# Side-chain replacements in a nanobody against an archaeal DUF1844 domain-containing protein

Target, the DUF1844 domain-containing protein: MVSLEDILKDDHFKLLAFLITSARGCVDEPHLYGPFRLIDAASRLIDIMKKEGKVTEEILKLQELIEENKNLVMYDEEAFIKFLEDLSKELARIIKSQ

Starting nanobody, numbered sequentially like the target: QVQLVESGGGLVQAGGSLRLSCAASGRSLSDYNMGWFRQAPGKERDIVAAIASFIDREYYADSVKGRFTISRDNAKNTVYLQMNSLKPEDTAVYYCNAKLMRKNGKGTYRSWGQGTQVTVSS

Predicted structure:
Amino acid sequence: MVSLEDILKDDHFKLLAFLITSARGCVDEPHLYGPFRLIDAASRLIDIMKKEGKVTEEILKLQELIEENKNLVMYDEEAFIKFLEDLSKELARIIKSQ
Amino acid sequence: QVQLVESGGGLVQAGGSLRLSCAASGRSLSDYNMGWFRQAPGKERDIVAAIASFIDREYYADSVKGRFTISRDNAKNTVYLQMNSLKPEDTAVYYCNAKLMRKNGKGTYRSWGQGTQVTVSS
Repeated sequence: MVSLEDILKDDHFKLLAFLITSARGCVDEPHLYGPFRLIDAASRLIDIMKKEGKVTEEILKLQELIEENKNLVMYDEEAFIKFLEDLSKELARIIKSQ
Repeated sequence: QVQLVESGGGLVQAGGSLRLSCAASGRSLSDYNMGWFRQAPGKERDIVAAIASFIDREYYADSVKGRFTISRDNAKNTVYLQMNSLKPEDTAVYYCNAKLMRKNGKGTYRSWGQGTQVTVSS
């Protein structure tokens, strides 16, 4: 019994709405804005994971890297692409360290 | 294909203000990410501020946050940089930049203005 008003304020619903509207936006946007929207969504997911106690120091570092570098898409596309590569490598490192 | 002309630079006392203008011709700026960069003598060209067209976002370097404001006037096809509380370390040549990223890295279109000198005296 969840009211519509409560659902619209829910953090998971807000992320759902962001993903749907971002997918629609990617149809008309420059090619790097899709990757930007995906890593922005990842940061929002980490915010939710924090509230649920599902983070480690390494996951928090991933979010820090995202927030420090995501705006490169606006003014330095080569640096943004390199940042995406470095972020992927960091994630792989975290997975392999288990 | 877009041509950019900066204006508004000059000599100003520390604590003063200047407004830089970047007038565009050839194409509308509405599809471009616009940026202001600066280059001090002996240093690399650094980002100062940027305004995106598609993600409704402005960016400022930490050294200018709270003092500088980027804005766009679509009717005049012009981008501005309002610079307040100027410091001697803001002394540099300021460049306007327009980027259209509808293609992959090989196809990304960029245009630079010729630059305008800003000098802040103590």

All structures and outcomes below come from modelling, and none has been checked by experiment.

## I51V/I55P

I51V/I55P is predicted to be deleterious, so the starting design remains the baseline. In the binder's CDR2, I51 grazes target M74 and I55 rests against target Y33 and F36. The candidate cannot be placed reliably; proline may remove useful hydrophobic contact or distort the loop.

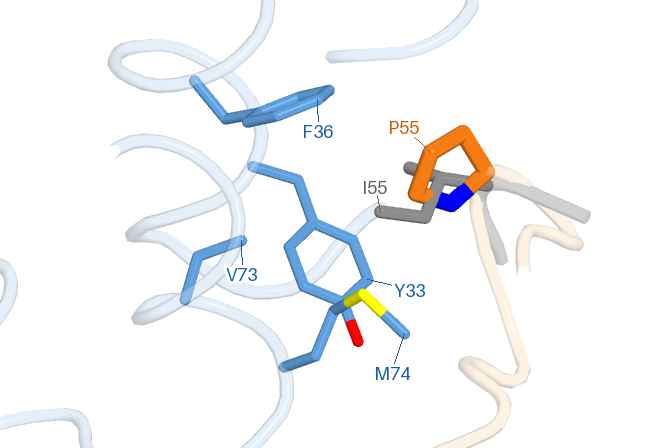
I55P beside target Y33, F36, V73 and M74, with the old side chain gray, the new one orange and target residues blue. Each close-up shows one of several predicted models, with close polar atoms joined by dashes; the description keeps to bonds found in a majority of the models.

## S53A/K99R/K106P

S53A/K99R/K106P gives a predicted gain and becomes the baseline. In CDR2, A53 makes a backbone hydrogen bond to target Y33, where serine had no stable contact. In CDR3, R99 keeps lysine's salt bridge to target E77 and its packing on Y75, trading a hydrogen bond to the Y75 backbone for packing against E77. P106 brushes target H31, and binder N33 gains contact with target M74. The gain cannot be assigned to one replacement.

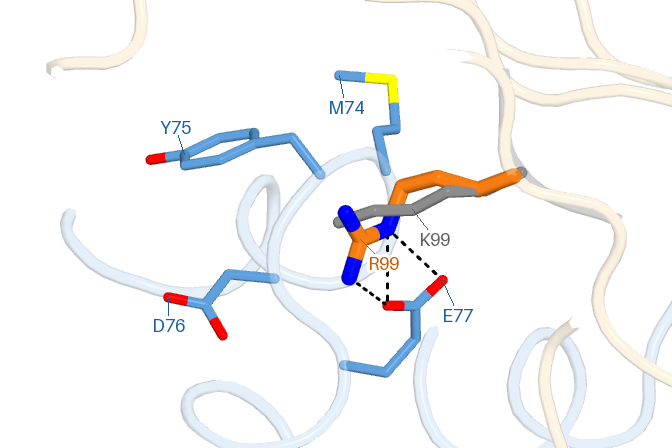
K99R with target M74, Y75, D76 and E77.

## A52P/K103D

With A52P/K103D the modelled interface deteriorates, and the baseline stands. Proline preserves the contact of CDR2 position 52 with target M74. In CDR3, K103 lies against target D28 and hydrogen-bonds to the V27 backbone, whereas aspartate only skims target E29, P30 and H31. A negative charge probably suits this acidic stretch poorly, although binder N33, A50 and R57 also lose contacts.

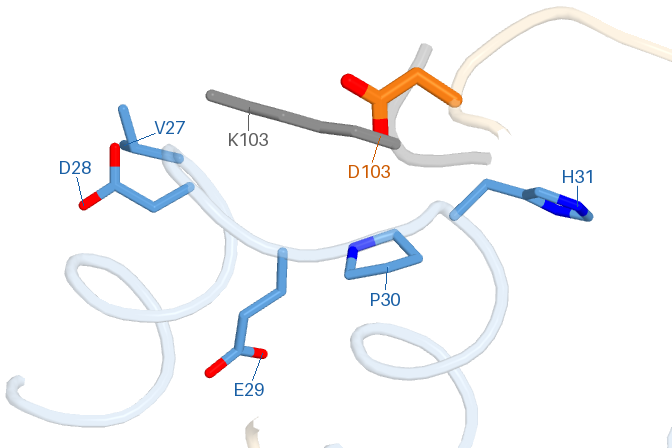
K103D near target V27, D28, E29, P30 and H31.

## M101L/T108F

M101L/T108F, both in CDR3, is inferior by the score and is set aside. M101 reaches target P30, H31, L32 and E77; branched leucine exchanges H31 and L32 for Y33. F108 still lies against target E77 but has no hydroxyl to offer it, and binder R110 loses its salt bridge to that glutamate. Either change could account for the loss.

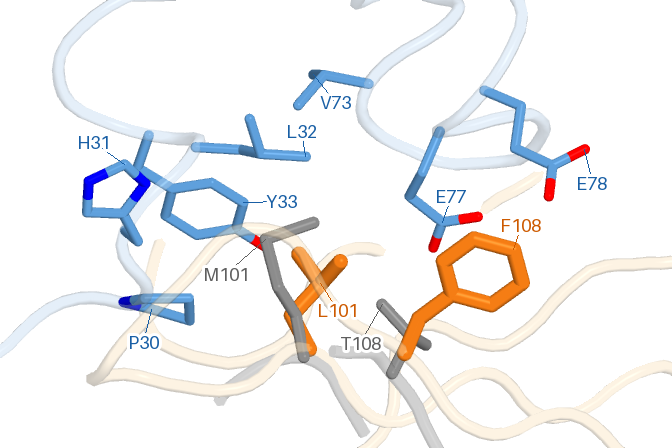
M101L/T108F with target P30, H31, L32, Y33 and E77.

## D56P/R57Q

D56P/R57Q is predicted to be beneficial and is carried forward. In CDR2, R57 places a positive charge close to target K70. Glutamine removes that pairing while retaining the packing on target F36 and M74 and the hydrogen bond to N71. Relief of repulsion is a plausible cause, outweighing the contact binder Y59 loses with target M74. Position 56 makes no lasting contact before or after, though proline may stiffen the loop.

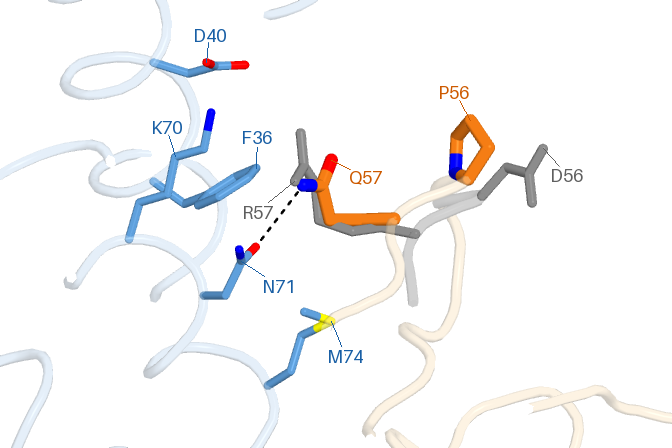
D56P/R57Q with target F36, D40, K70, N71 and M74.

## Q57E/E58T/M101L/R102K

Q57E/E58T/M101L/R102K produces a large predicted loss and is not kept. E57 gives up the hydrogen bond to target N71 and approaches the like charge of D40. With target K70 and D40 both nearby, this site appears to suit a neutral side chain. T58 remains peripheral, and L101 again leaves target H31 and L32. The backbone hydrogen bonds from binder position 102 to target H31 and from binder A53 to target Y33 both disappear.

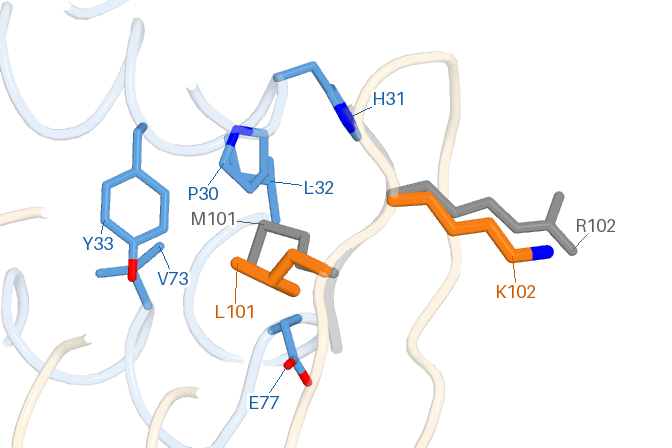
M101L/R102K with target P30, H31, L32, Y33 and E77.

## A53S/I55F/P106G/T108S

The modelled interaction gets weaker with A53S/I55F/P106G/T108S, leaving the baseline unchanged. S53 lacks alanine's backbone hydrogen bond to target Y33, and the larger F55 keeps target F36 but swaps Y33 for F18. G106 loses a light touch on target H31, while S108 retains threonine's hydrogen bond to target E77. Neighbouring binder F54 shifts away from target P30, suggesting that CDR2 is seated differently.

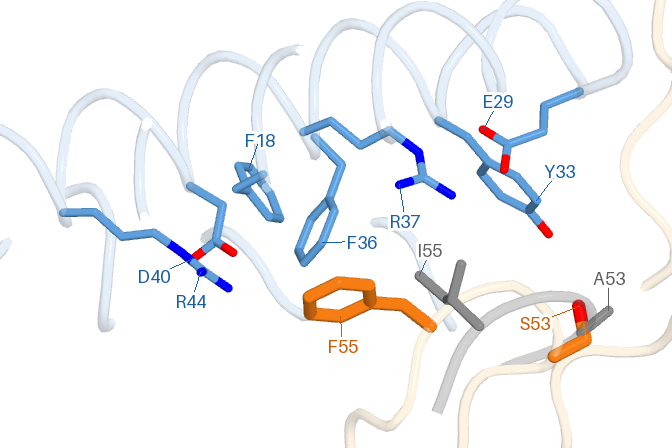
A53S/I55F with target F18, Y33, F36 and R37.

## A50S/Y59F

A50S/Y59F is predicted to be deleterious and is discarded. A50, at the start of CDR2, contacts target M74 and Y75, but serine keeps only Y75, perhaps because a hydroxyl suits the methionine poorly. F59 packs against target N71 and Y75 as tyrosine does, so the contacts do not reveal what its missing hydroxyl costs.

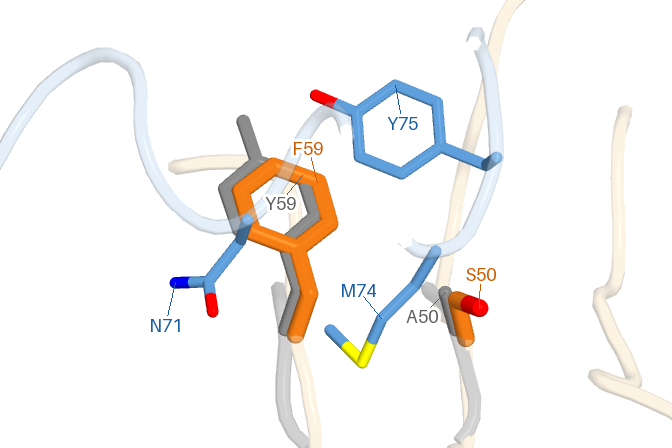
A50S/Y59F with target N71, M74 and Y75.

## N33Y/I55L/R99S

N33Y/I55L/R99S is far inferior by the score, and the baseline is retained. No dependable complex emerges. Binder N33, in CDR1, hydrogen-bonds to target Y33 and touches M74, a space that tyrosine may overfill. Leucine reshapes the side chain facing target Y33 and F36, and serine cannot reproduce the salt bridge from binder R99 to target E77.

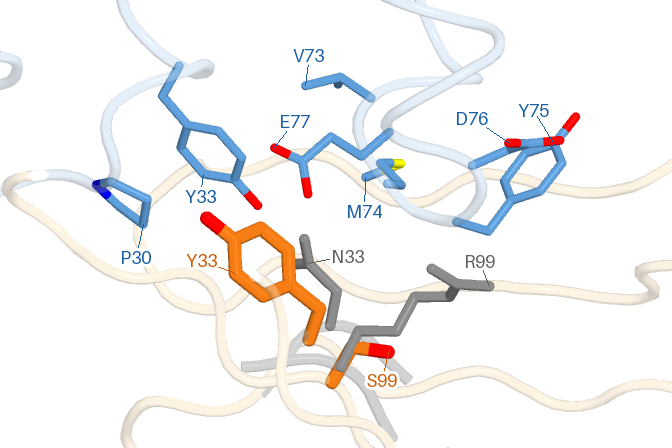
N33Y/R99S with target Y33, M74, Y75 and E77.

## A53S/R99L/M101L/P106K

For A53S/R99L/M101L/P106K the modelled interface deteriorates sharply, so nothing is carried forward. L99 still contacts target Y75 but has no charge to pair with E77, suggesting that packing alone is insufficient here. S53 again lacks the hydrogen bond to target Y33, L101 again leaves target H31 and L32, and K106 finds no partner. Binder R102 also loses its backbone bond to target H31.

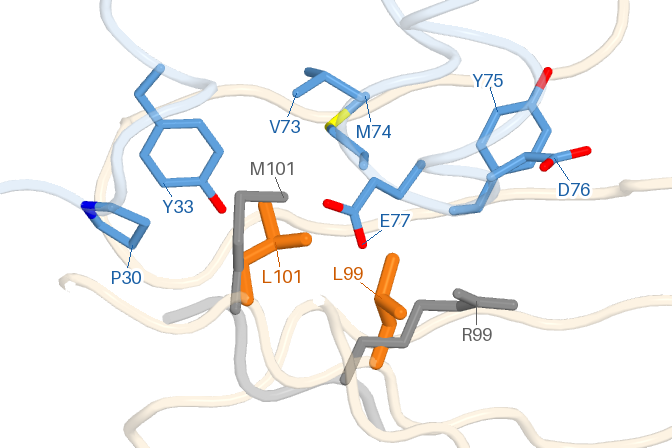
R99L/M101L with target P30, Y33, Y75 and E77.

## A50V/F54P/Y59W

A50V/F54P/Y59W is predicted to be strongly deleterious and is dropped. Its placement is uncertain, so only the old contacts offer guidance. Valine and tryptophan add bulk where binder A50 and Y59 already meet target Y75, while proline removes the CDR2 ring that covers target P30 and Y33.

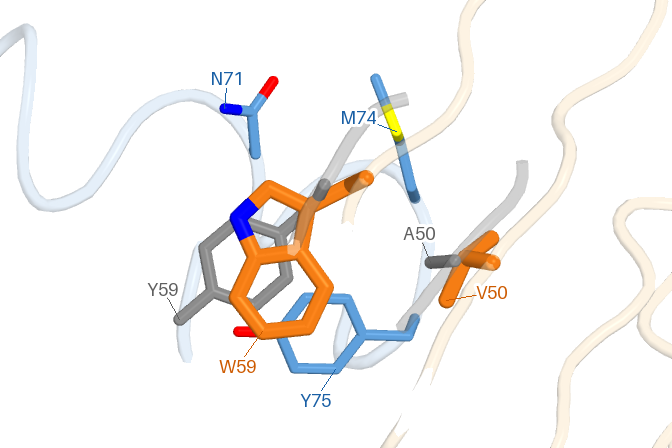
A50V/Y59W with target N71, M74 and Y75.

## I51Y/E58S/M101N

I51Y/E58S/M101N brings a large predicted loss, and the baseline holds. Y51 stays at the margin of target M74, and S58 loses glutamate's faint contacts. The shorter, polar N101 keeps target P30 but no longer reaches H31, L32 or E77, which plausibly loosens CDR3. Binder A53 and I55 also lose their interactions with target Y33.

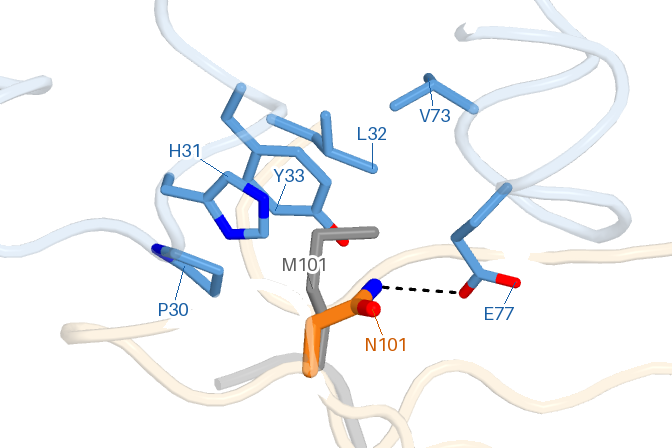
M101N with target P30, H31, L32 and E77.

## I51N/A52T/F54L/Y59A

I51N/A52T/F54L/Y59A is much inferior by the score and is not adopted. The model finds no convincing arrangement. Two CDR2 rings are gone, F54 from target P30 and Y33, and Y59 from target N71 and Y75. Threonine may also crowd target M74, and asparagine at the largely noncontacting position 51 could disturb the binder's own core.

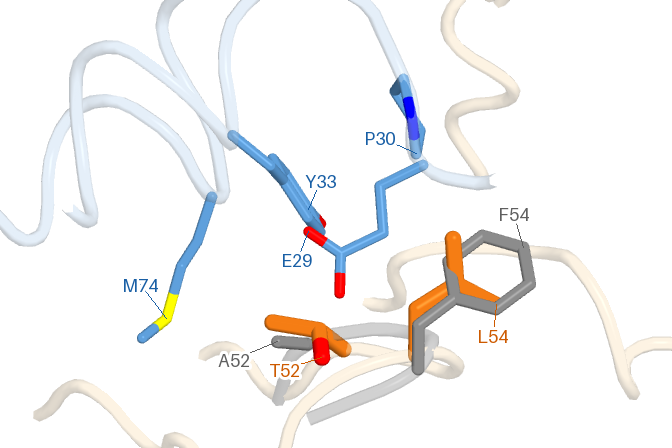
A52T/F54L with target E29, P30, Y33 and M74.

## N33F/E58Q/M101Y/K103H

The modelled interaction gets much weaker with N33F/E58Q/M101Y/K103H, and the baseline is kept. The binding geometry is unresolved. Phenylalanine cannot make the side-chain hydrogen bond that asparagine offers target Y33, tyrosine is bulkier and stiffer than M101, and histidine lacks the reach of K103 toward target D28. Position 58 has little contact to lose.

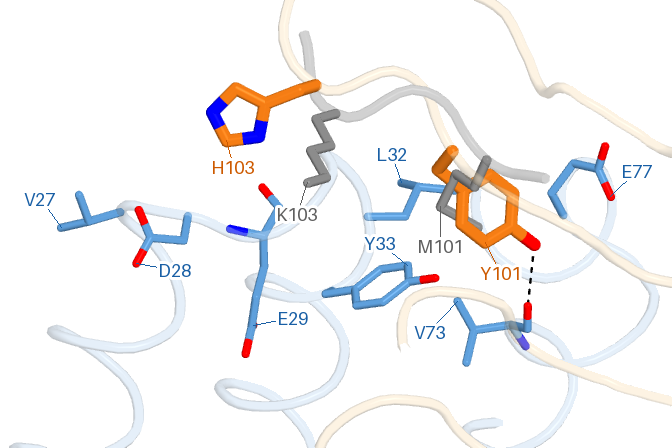
M101Y/K103H with target D28, E29, L32, Y33 and E77.

## R99K/K103R

R99K/K103R is predicted to be strongly deleterious despite conserving both charges, and is set aside. K99 touches target E77 but loses the salt bridge and the packing on Y75. R103 makes no stable contact, whereas lysine packs against target D28 and hydrogen-bonds to its backbone. Binder M101 and R102 also release target H31. Side-chain shape therefore seems to matter alongside charge in CDR3.

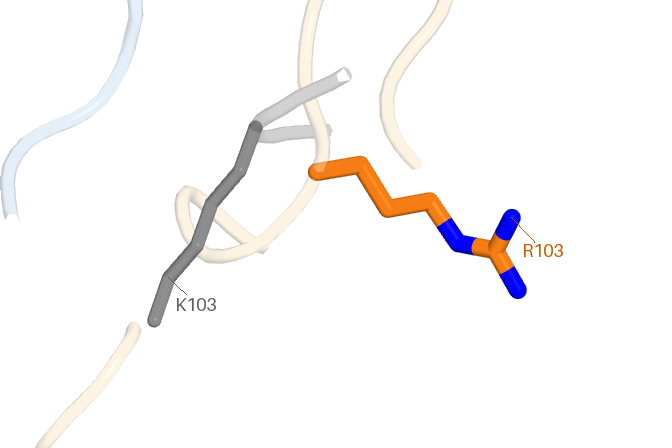
K103R with the old binder laid onto the new pose and no target residue close enough to draw.

## N33Y/A52G/E58S

N33Y/A52G/E58S gives a large predicted loss, leaving the baseline in place. As with the earlier aromatic replacements of binder N33, no trustworthy pose results, although none of those candidates isolates that position. Glycine also removes the methyl group resting on target M74, while serine replaces a glutamate that only grazes the target.

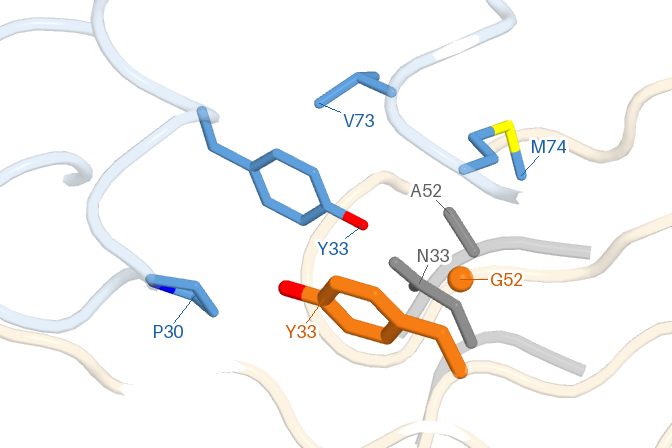
N33Y/A52G with target P30, Y33, V73 and M74.

## A50F/Y59I/P106T

Under A50F/Y59I/P106T the modelled interface deteriorates greatly, and the candidate is discarded. The complex cannot be modelled with confidence. Phenylalanine probably overfills the space alanine occupies against target M74 and Y75. Isoleucine lacks tyrosine's flat face for target N71 and Y75, and threonine may relax CDR3 near target H31.

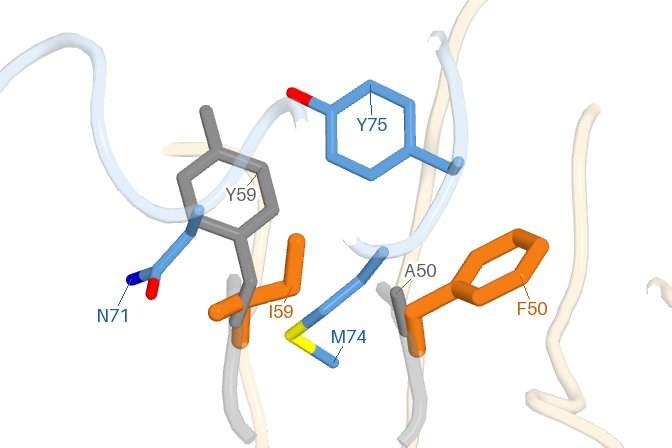
A50F/Y59I with target N71, M74 and Y75.

## L29I/E58I/R102K/T108S

L29I/E58I/R102K/T108S is superior by the score and becomes the baseline. I29, in CDR1, stays off the target, and I58 only brushes target M74. K102 preserves the backbone hydrogen bond to target H31, while S108 bonds to target E77 through its backbone as well as its side chain. Binder P106 now packs against target L32 and I81, and binder R110 forms a salt bridge with target E78, although M101 and K103 in the same loop shed some packing.

A reseating of CDR3 may explain the gain. R102K and T108S each appear in an earlier inferior candidate, so their effects may depend on the accompanying replacements.

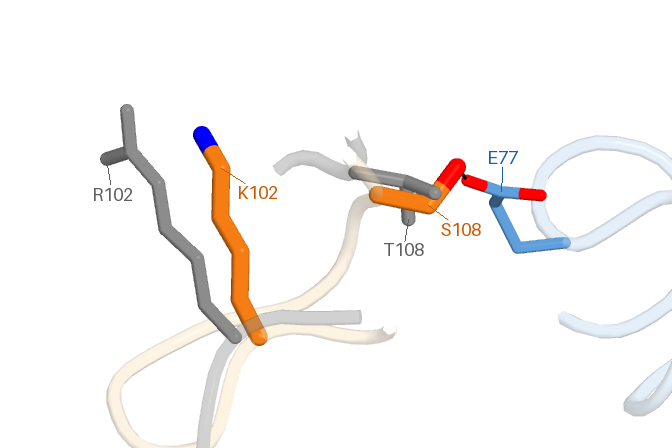
R102K/T108S with target E77.

## I51F/Y59R/N104Q

I51F/Y59R/N104Q is predicted to be strongly deleterious, and the baseline stands. No reliable placement is obtained. Binder I51 and N104 make only glancing contacts, with target M74 and H31 respectively. Arginine replaces the ring lying against target N71 and Y75 with a flexible, charged chain, a plausible but unisolated cause.

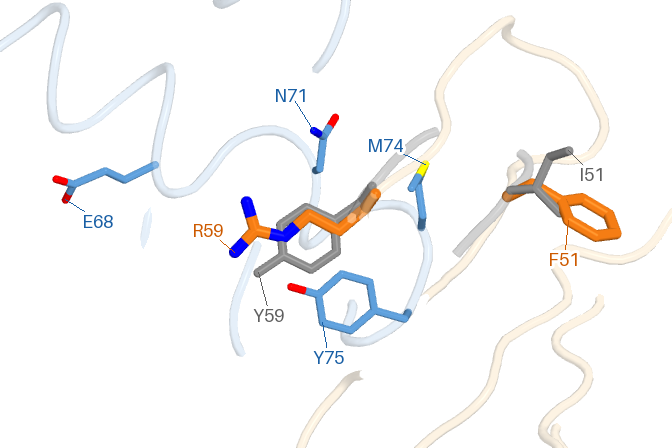
I51F/Y59R with target E68, N71, M74 and Y75.

## The resulting design and the target's preferences

The best design combines S53A/K99R/K106P, D56P/R57Q and L29I/E58I/R102K/T108S. It is far superior to the starting nanobody by the score, and its predicted interface is moderately confident.

Final sequence: QVQLVESGGGLVQAGGSLRLSCAASGRSISDYNMGWFRQAPGKERDIVAAIAAFIPQIYYADSVKGRFTISRDNAKNTVYLQMNSLKPEDTAVYYCNARLMKKNGPGSYRSWGQGTQVTVSS

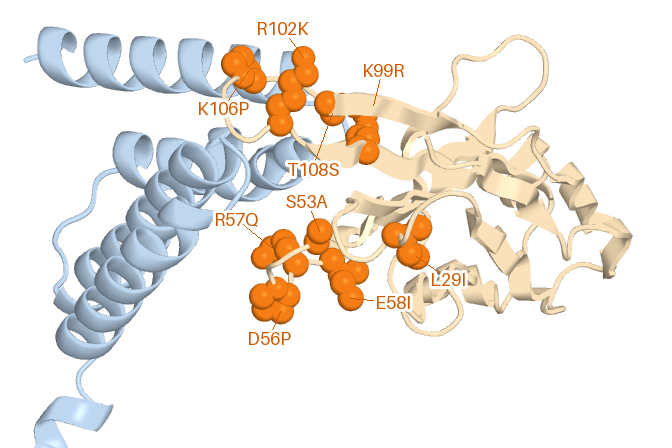
The final complex, with the target pale blue, the binder pale orange and side chains that differ from the start as orange spheres.

Although the replacements are assessed only in groups, the predictions favor a closely fitted cover over target M74 and Y75. It comes from small alanines at binder positions 50 and 52, tyrosine at 59, and framework F37 and I47. Target Y33 and its neighbours P30 and F36 are best served by binder N33, A53, F54 and I55, which combine hydrogen bonds with hydrophobic packing. At binder position 57, neutral glutamine bonds to target N71 without opposing K70 or D40.

In CDR3, the predictions favor arginines at 99 and 110 and a small hydroxyl side chain at 108, facing the target's acidic E77 and E78. Binder M101 and P106 supply nonpolar contact around target L32, while K102 and K103 bond to the target backbone at H31 and D28. They disfavor added bulk at binder positions 33 and 50, loss of the rings at 54 and 59, either charge at 57, and replacement of R99, M101 or K103, even by similar residues.